# Substitutions in a nanobody directed at a bacterial TrpR-like protein

Target, a bacterial TrpR-like protein: MVKIGKKEKNGELYKAILQLKDEQECYDFFQDLCTVSELRSMEQRFEVASLLDDGMIYNDILERTGASSATISRVNRSLSYGTGAYEKLFRRIKRKQDDEPV

Starting nanobody (both chains numbered sequentially): QVQLQESGGGLVQPGGSLRLSCAASGFTLSRYVLYWVRQAPEKGLEWVSTITRLYGRIYYKDSVKGRFTVSRDNAKNTLYLQMNSLKPEDAAQYYCATSRRVRGQVSRYRGQGTQVTVSS

Predicted structure:
């Protein structure tokens, strides 16, 4: 059971997202789907999550990103106690980077 | 035997340039968050820049933005700091440092440093 709320997902959205072919298409899609504020907030939360996963401490993240302490705390809780999606995704990306020829 | 070896320090006139190198042995730099930090006499350790692990995003202390450039050569397992338009306030012992989070534990390493002196 997913621990973050009990909201049923809309499968059509996630199926559509899986059809996006490259970074530019993703950016264009989310620009249309989101308000500017929503888009910036999602990008900031992802940046914070990646820095937490990298081993950066709260004060360093706050200084570098300008994210509020409340945002950093919420993202950290999602990273530590959420669905595991961040950890799984970051592990996948980092594994690919580690396996690439230098 | 994990080691970080800084080099490229020296004496330079104000407005001059230096390129610092940090060669890593015993581990792969691209798997770590990388920092440049510095310490001037009678001052604490000062953060200069960071290059992140995930996508290599680079952060700079405001006072060095536009003058310093960090880069990483993964094939040589070496981190660089290009310092241009050097000022007397930039004089310090420069260190490269790493951190990595594994299962909630943060590991940190720092080299011995290389001295940058800026004199008129």
């Amino acid at each position: 059971m997913v621990k973050i709320g009990k909201k049923e997902k809309n499968g059509e959205l996630y199926k559509a997202i899986l059809q996006l072919k490259d970074e530019q298409e993703c950016y264009d899609f989310f620009q249309d789907l989101c308000t500017v504020s929503e888009l910036r907030s999602m990008e900031q939360r992802f940046e914070v999550a990646s820095l937490l996963d990298d081993g950066m401490i709260y004060n360093d993240i706050l200084e570098r990103t300008g994210a509020s302490s409340a945002t950093i705390s919420r993202v950290n809780r999602s990273l530590s106690y959420g669905t595991g999606a961040y950890e799984k995704l970051f592990r996948r990306i980092k594994r690919k980077q580690d396996d690439e020829p230098v | 035997q994990v080691q970080l070896q800084e080099s490229g320090g020296g004496l330079v006139q104000p407005g001059g340039s230096l390129r610092l190198s940090c060669a890593a042995s015993g581990f792969t730099l691209s798997r770590y968050v990388l920092y440049w930090v510095r310490q001037a006499p009678e001052k604490g350790l000062e953060w200069v820049s960071t290059i992140t692990r995930l996508y290599g995003r680079i952060y700079y202390k405001d006072s060095v933005k536009g003058r310093f450039t960090v880069s990483r050569d993964n094939a040589k397992n070496t981190l660089y700091l290009q310092m241009n338009s050097l000022k007397p306030e930039d004089a310090a012992q420069y260190y490269c440092a790493t951190s990595r989070r594994v299962r909630g534990q943060v590991s940190r390493y720092r080299g011995q440093g290389t001295q940058v002196t800026v004199s008129s």

Binding was never measured; all structures and outcomes below are computational predictions.

## 1. R101Q

In the starting binder, CDR3 residue R101 hydrogen-bonded to the backbone of target L52 and lay against G55. With glutamine there, computed binding was essentially unchanged, and the starting design remained the running best. Q101 kept only the G55 contact, suggesting that the hydrogen bond contributed little.

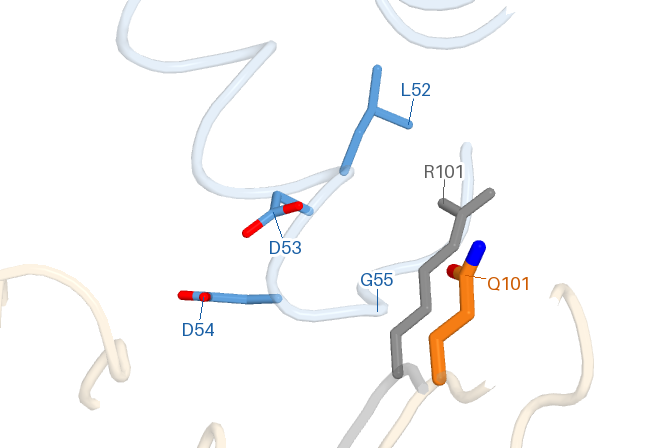
R101Q beside target L52 to G55, with the old side chain gray, the new one orange and target residues blue. These views use one predicted model apiece and draw its polar contacts as dashes; the text goes by what most predictions agree on, which may be fewer bonds.

## 2. L54E

Binder L54, in CDR2, nestled among target F46, S50, F90, I93 and K94. Predicted affinity fell sharply with glutamate. The mutant could not be placed reliably, probably because this largely nonpolar pocket accommodates a buried charge poorly.

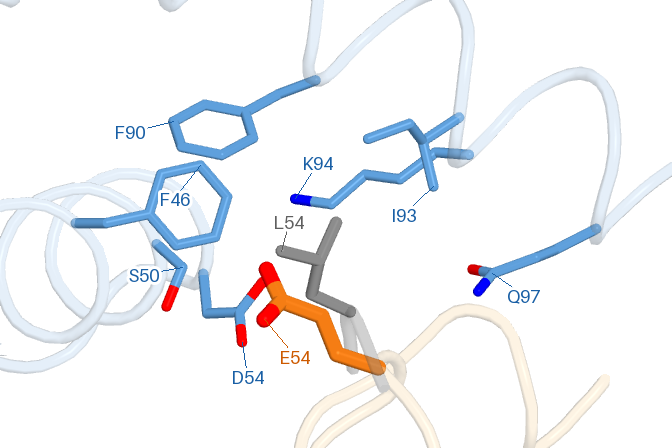
L54E overlaid on the earlier pose, near target F46, F90, I93 and K94.

## 3. Y35P/L54R/Y59A

Besides the pocket leucine, this mutant replaced binder Y35 (CDR1), which grazed target M56 and R64, and binder Y59 (CDR2), which hydrogen-bonded to target E47 and contacted L51 and R64. It ranked far worse than the running best. No dependable complex emerged; a distorted strand, a charge in the pocket or lost aromatic packing could each be responsible.

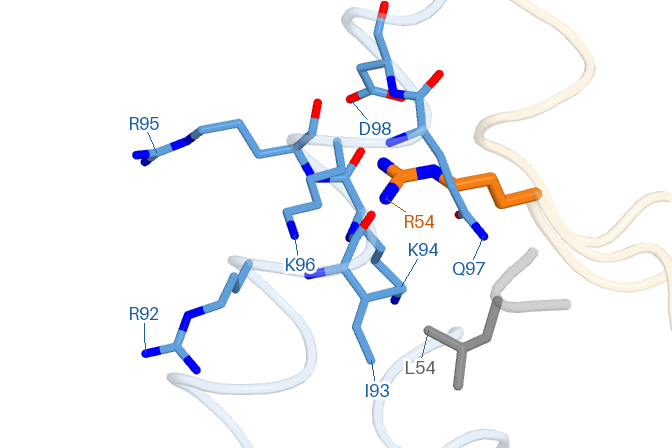
L54R superimposed on the earlier pose, beside target R92 to D98.

## 4. Y35I/Y59R/R101L

The substitutions replaced the binder's lightly engaged Y35, its Y59 against target E47, L51 and R64, and its R101 beside target G55. Computed binding went down steeply, and the binding mode was uncertain. Arginine near target R64 may have been repelled, although that substitution was not tested alone.

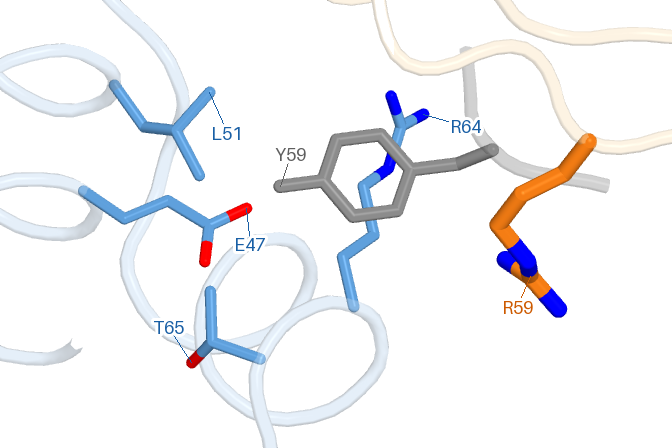
Y59R with target E47, L51, R64 and T65.

## 5. R53H/Y55R/Y59F

Binder R53 formed a salt bridge with target D98 and hydrogen bonds to D54, K94 and Q97. Also in CDR2, Y55 touched target I93, and Y59 bonded to target E47. The mutant scored below the running best. Its placement was too uncertain to show which change mattered.

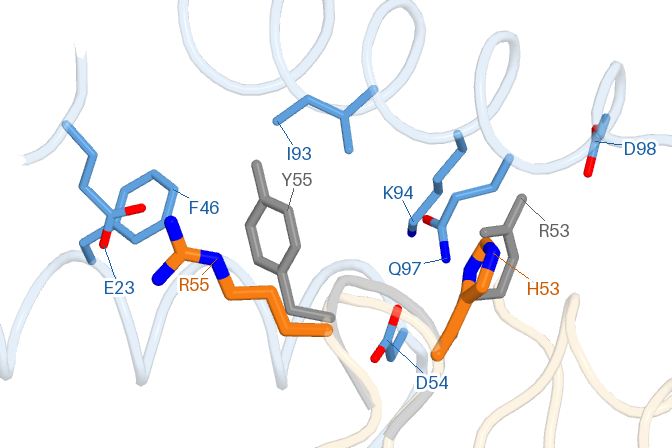
R53H and Y55R near target F46, D54, I93 and D98.

## 6. Y59W

Tryptophan replaced the binder tyrosine that bonded to target E47 and rested on L51 and R64. Predicted affinity rose, and this mutant became the running best. W59 gave up the E47 bond but added target M56 to its packing partners, while binder S99 gained a hydrogen bond to the target G55 backbone. Broader nonpolar coverage plausibly outweighed the losses, which included the bond from binder T50 to target R64.

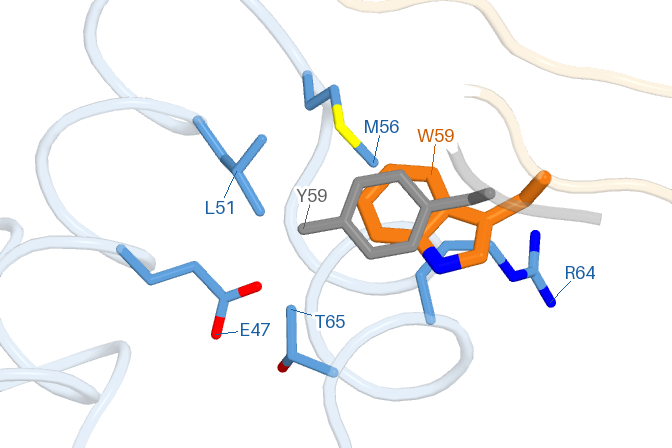
Y59W among target E47, L51, M56 and R64.

## 7. T52R

Binder T52, in CDR2, sat against target L51. The arginine mutant ranked worse than the running best. R52 gained a salt bridge to target D54 and a hydrogen bond to S50, but binder L54 lost target F90 and Q97, and binder W59 lost target L51. The long side chain apparently disturbed its neighbours.

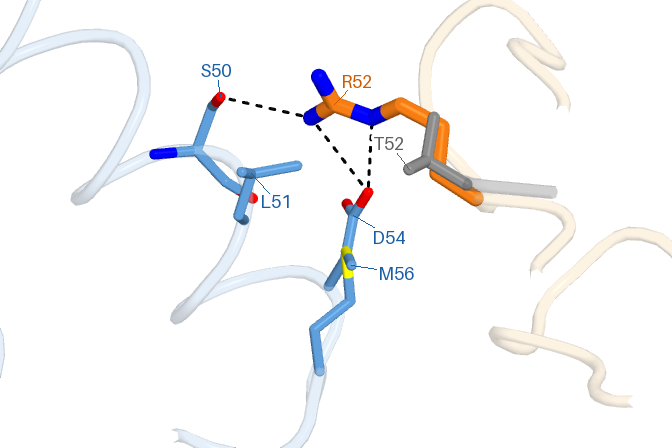
T52R with target S50, L51, D54 and M56.

## 8. T52H/R53H/Y55V

In the binder's CDR2, T52 touched target L51, R53 engaged target D54, K94 and D98, and Y55 now leaned on target F46. Replacing all three sent computed binding far down. No trustworthy pose was obtained, leaving the cause unresolved.

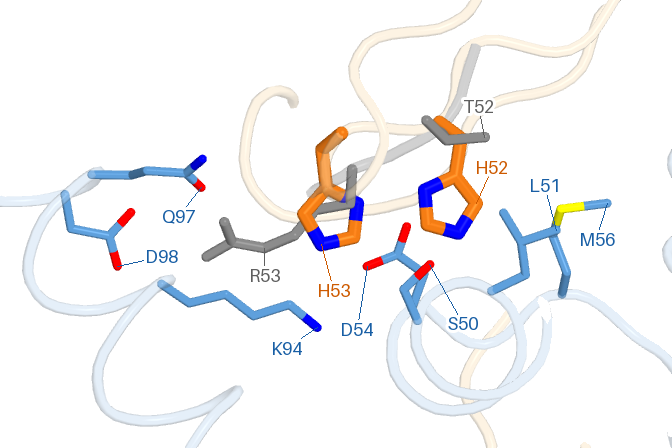
T52H and R53H overlaid on the earlier pose, near target L51, D54 and D98.

## 9. Y35G/L54V/R108E

Binder L54 contacted target F90, I93 and K94, whereas binder Y35 and R108 (CDR3) only brushed the region around target I57. This mutant scored far below the running best and had no well-defined orientation. Valine may have underfilled the pocket, and glycine may have loosened the fold.

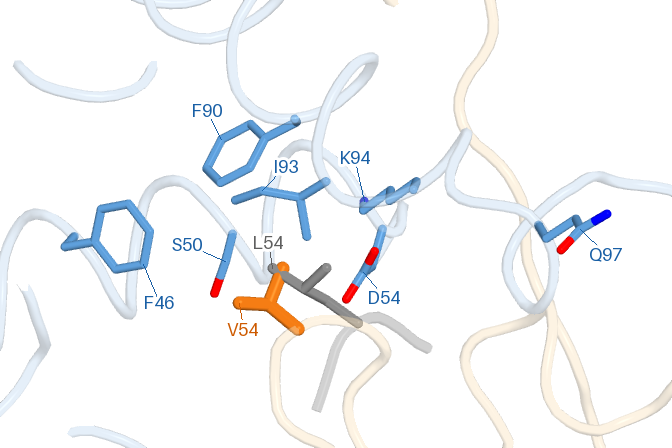
L54V among target F46, F90, I93 and K94.

## 10. L54N/W59Y

The binder's pocket leucine became asparagine, and its W59, covering target L51, M56 and R64, reverted to tyrosine. Predicted affinity fell markedly. N54 hydrogen-bonded to target S50, D53 and D54 but no longer reached I93 or K94, while binder Y59 traded target M56 for E47. Polar bonds seemed a poor exchange for nonpolar packing here.

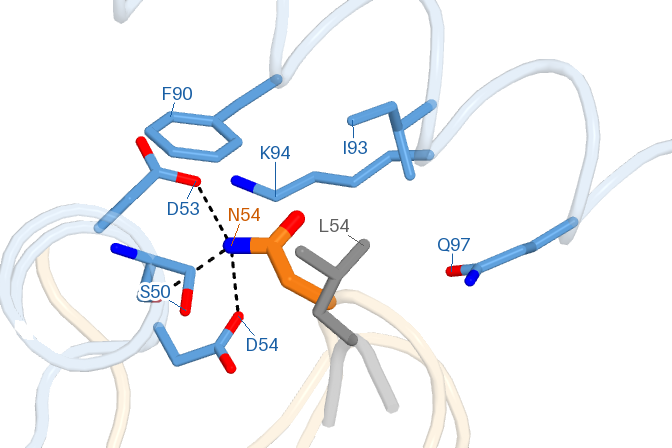
L54N with target S50, D53, D54 and F90.

## 11. R31F

CDR1 residue R31 formed a salt bridge with target D98. The phenylalanine mutant scored level with the running best and was not retained. F31 scarcely reached D98, so the bridge appeared dispensable, as solvent-exposed ion pairs often are.

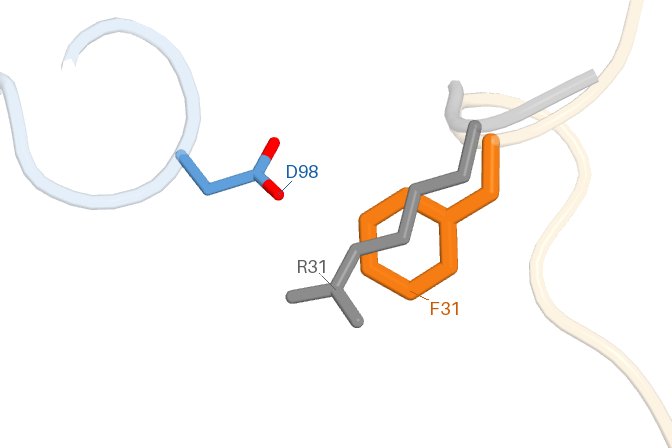
R31F beside target D98.

## 12. R53L/Y55F

Binder R53 paired with target D98 but also lay close to the positively charged K94; binder Y55 touched target F46. Computed binding went up, and both substitutions joined Y59W in the running best. L53 kept its contacts with target D54, and F55 spread across target F46, S50 and I93. Binder Y35 and R108 also engaged target I57. Relieved repulsion, better nonpolar packing or both may have outweighed the loss of salt bridging to D98.

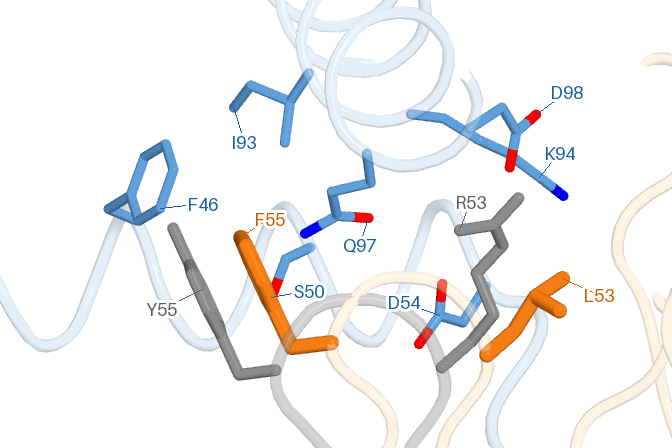
R53L and Y55F near target F46, D54, I93 and K94.

## 13. V33Y/F55W

Binder V33, in CDR1, contacted target D54 and M56, and binder F55 contacted target F46, S50 and I93. With both enlarged, the mutant ranked far worse. Y33 kept the same partners, while W55 lost target S50 and gained a backbone bond to Q97. Binder Y35, T52 and L54 each lost an interaction, suggesting that the extra bulk shifted the interface.

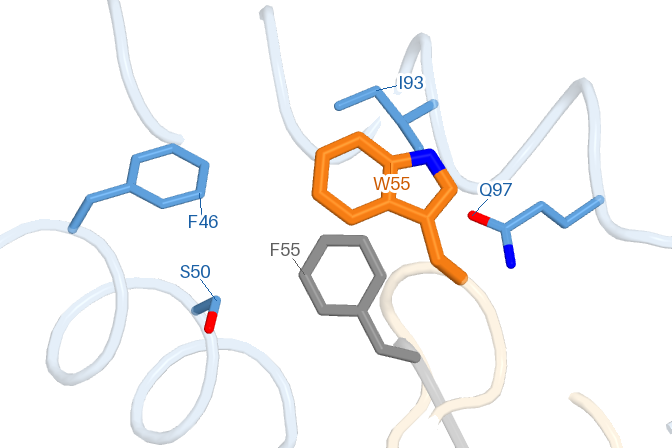
F55W with target F46, S50, I93 and Q97.

## 14. L54V

Valine alone replaced binder L54, which lay against target F90, I93 and K94. Predicted affinity fell steeply. V54 retained those partners, so its contacts did not explain the drop, although binder Y35 and R108 lost their hold on target I57. A shorter, β-branched side chain may fit the pocket less closely.

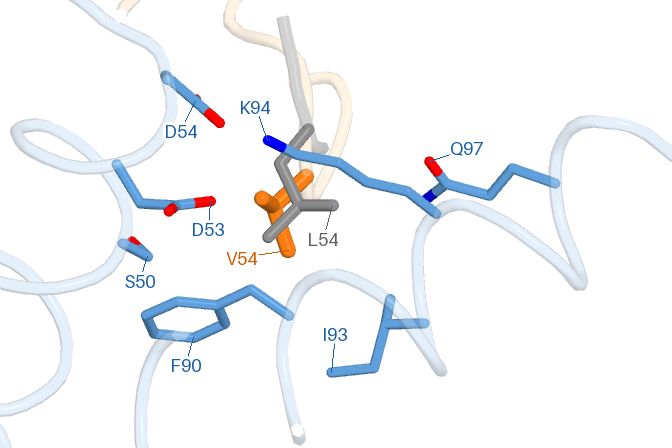
L54V beside target D54, F90, I93 and K94.

## 15. L53Y/W59Y/R101S

Binder L53 touched target D54, and binder W59 covered target L51, M56 and R64. In CDR3, R101 now reached target D53, N76, L79 and S80. The mutant scored above the running best and replaced it. Y53 lay along target K94 and D98, hydrogen-bonding to the latter; Y59 regained target E47; and S101 made a backbone-to-backbone bond with target G55. Binder R31 and T50 recovered their links to target D98 and R64, respectively. The added polar bonds may have helped, but this comparison could not apportion the gain.

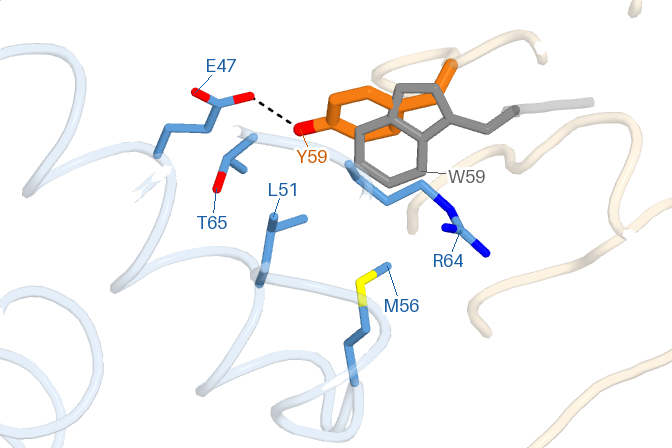
W59Y among target E47, L51, M56 and R64.

## 16. Y35K/S101H

Binder Y35 now hydrogen-bonded to target D60, and binder S101 to the target G55 backbone. Computed binding went down sharply in the double mutant. K35 found no stable partner, H101 merely rested on G55, and binder T50 and Y53 lost contacts. Removing either original hydrogen bond could have contributed.

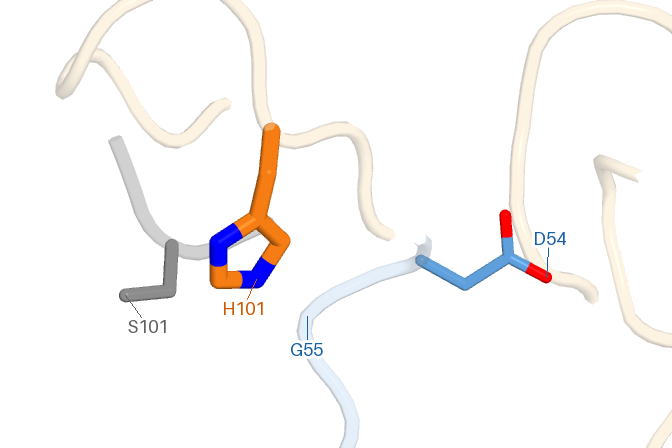
S101H near target D54 and G55, with the old binder overlaid on the new pose.

## 17. S101R

Arginine was restored in place of binder S101, whose backbone bonded to that of target G55. The mutant ranked worse. R101 touched G55 without the hydrogen bond, suggesting that a small side chain lets the two backbones approach.

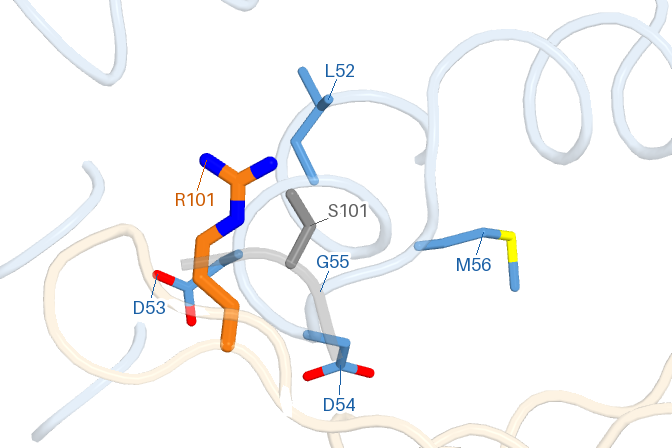
S101R beside target L52 to M56, with the old binder superimposed on the new pose.

## 18. Y53L/L54I

Binder Y53 engaged target D54, K94, Q97 and D98, while binder L54 occupied the adjoining pocket. The mutant scored far below the running best. L53 kept only target D54, whereas I54 preserved the pocket contacts. Because L53 had been tolerated earlier, the β-branched isoleucine is a plausible cause, though its effect was not isolated.

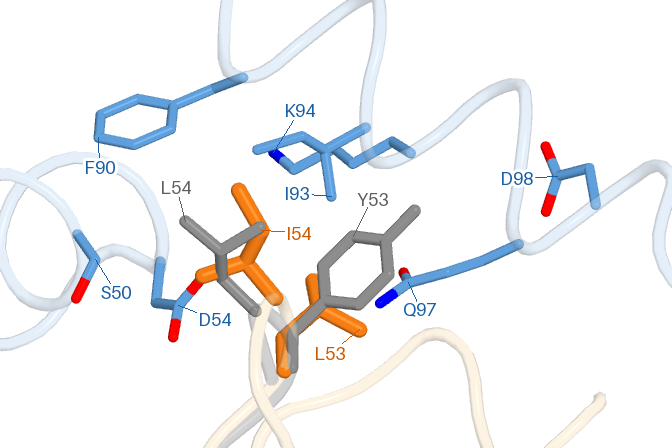
Y53L and L54I with target D54, F90, I93, K94 and D98.

## 19. R31N/T52R/Y53I

Binder R31 and Y53 both held target D98, and binder T52 touched target L51. Predicted affinity fell greatly when all three were replaced. The complex could not be modelled with confidence; crowding by R52 and loss of the tyrosine's contacts may both have played a part.

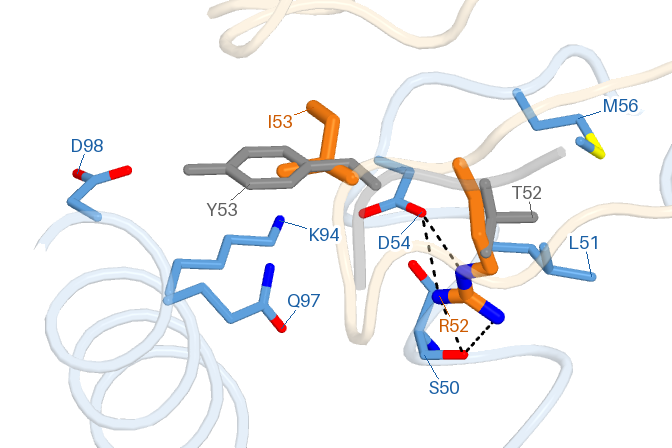
T52R and Y53I near target L51, D54, K94 and D98.

## The best design and what the predictions favor

Mutant 15 was the best overall. It differed from the start by R53Y/Y55F/R101S and ranked far better, with a moderately confident predicted interface.

Its sequence: QVQLQESGGGLVQPGGSLRLSCAASGFTLSRYVLYWVRQAPEKGLEWVSTITYLFGRIYYKDSVKGRFTVSRDNAKNTLYLQMNSLKPEDAAQYYCATSRSVRGQVSRYRGQGTQVTVSS

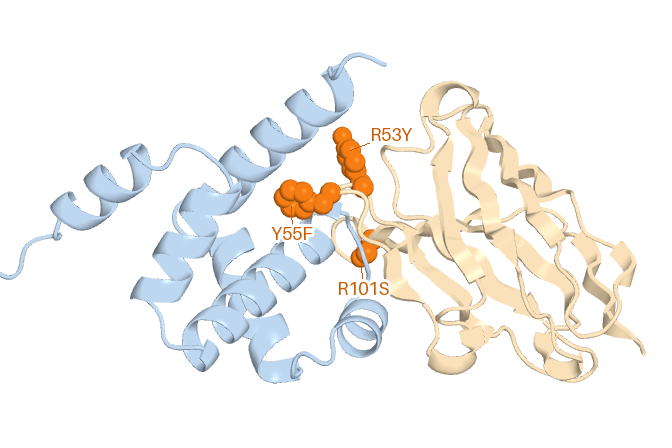
The final complex, with the target pale blue, the binder pale orange and side chains that differ from the start as orange spheres.

The predictions favored an interface carried by CDR2. Its clearest requirement was leucine at binder position 54, against target F90, I93 and K94: every mutant lacking it ranked far worse, including the single valine and glutamate substitutions. Flanking it, the best design had binder F55 on target F46 and I93, and an uncharged Y53 beside target K94 and D98, although neither was tested alone.

Binder position 59 suited an aromatic ring over target L51 and R64. Tryptophan outranked tyrosine in the only direct comparison, though the best design carried tyrosine. At binder position 101, serine was preferred to arginine beside target G55, whereas the binder's R31 salt bridge appeared optional.

The predictions argued against charged, polar or β-branched residues at binder position 54 and arginine at 52. Less directly, they disfavored replacing binder Y35 or enlarging positions 33 and 55 together. Extra polar contacts did not raise computed binding when they came at the expense of packing in the leucine pocket.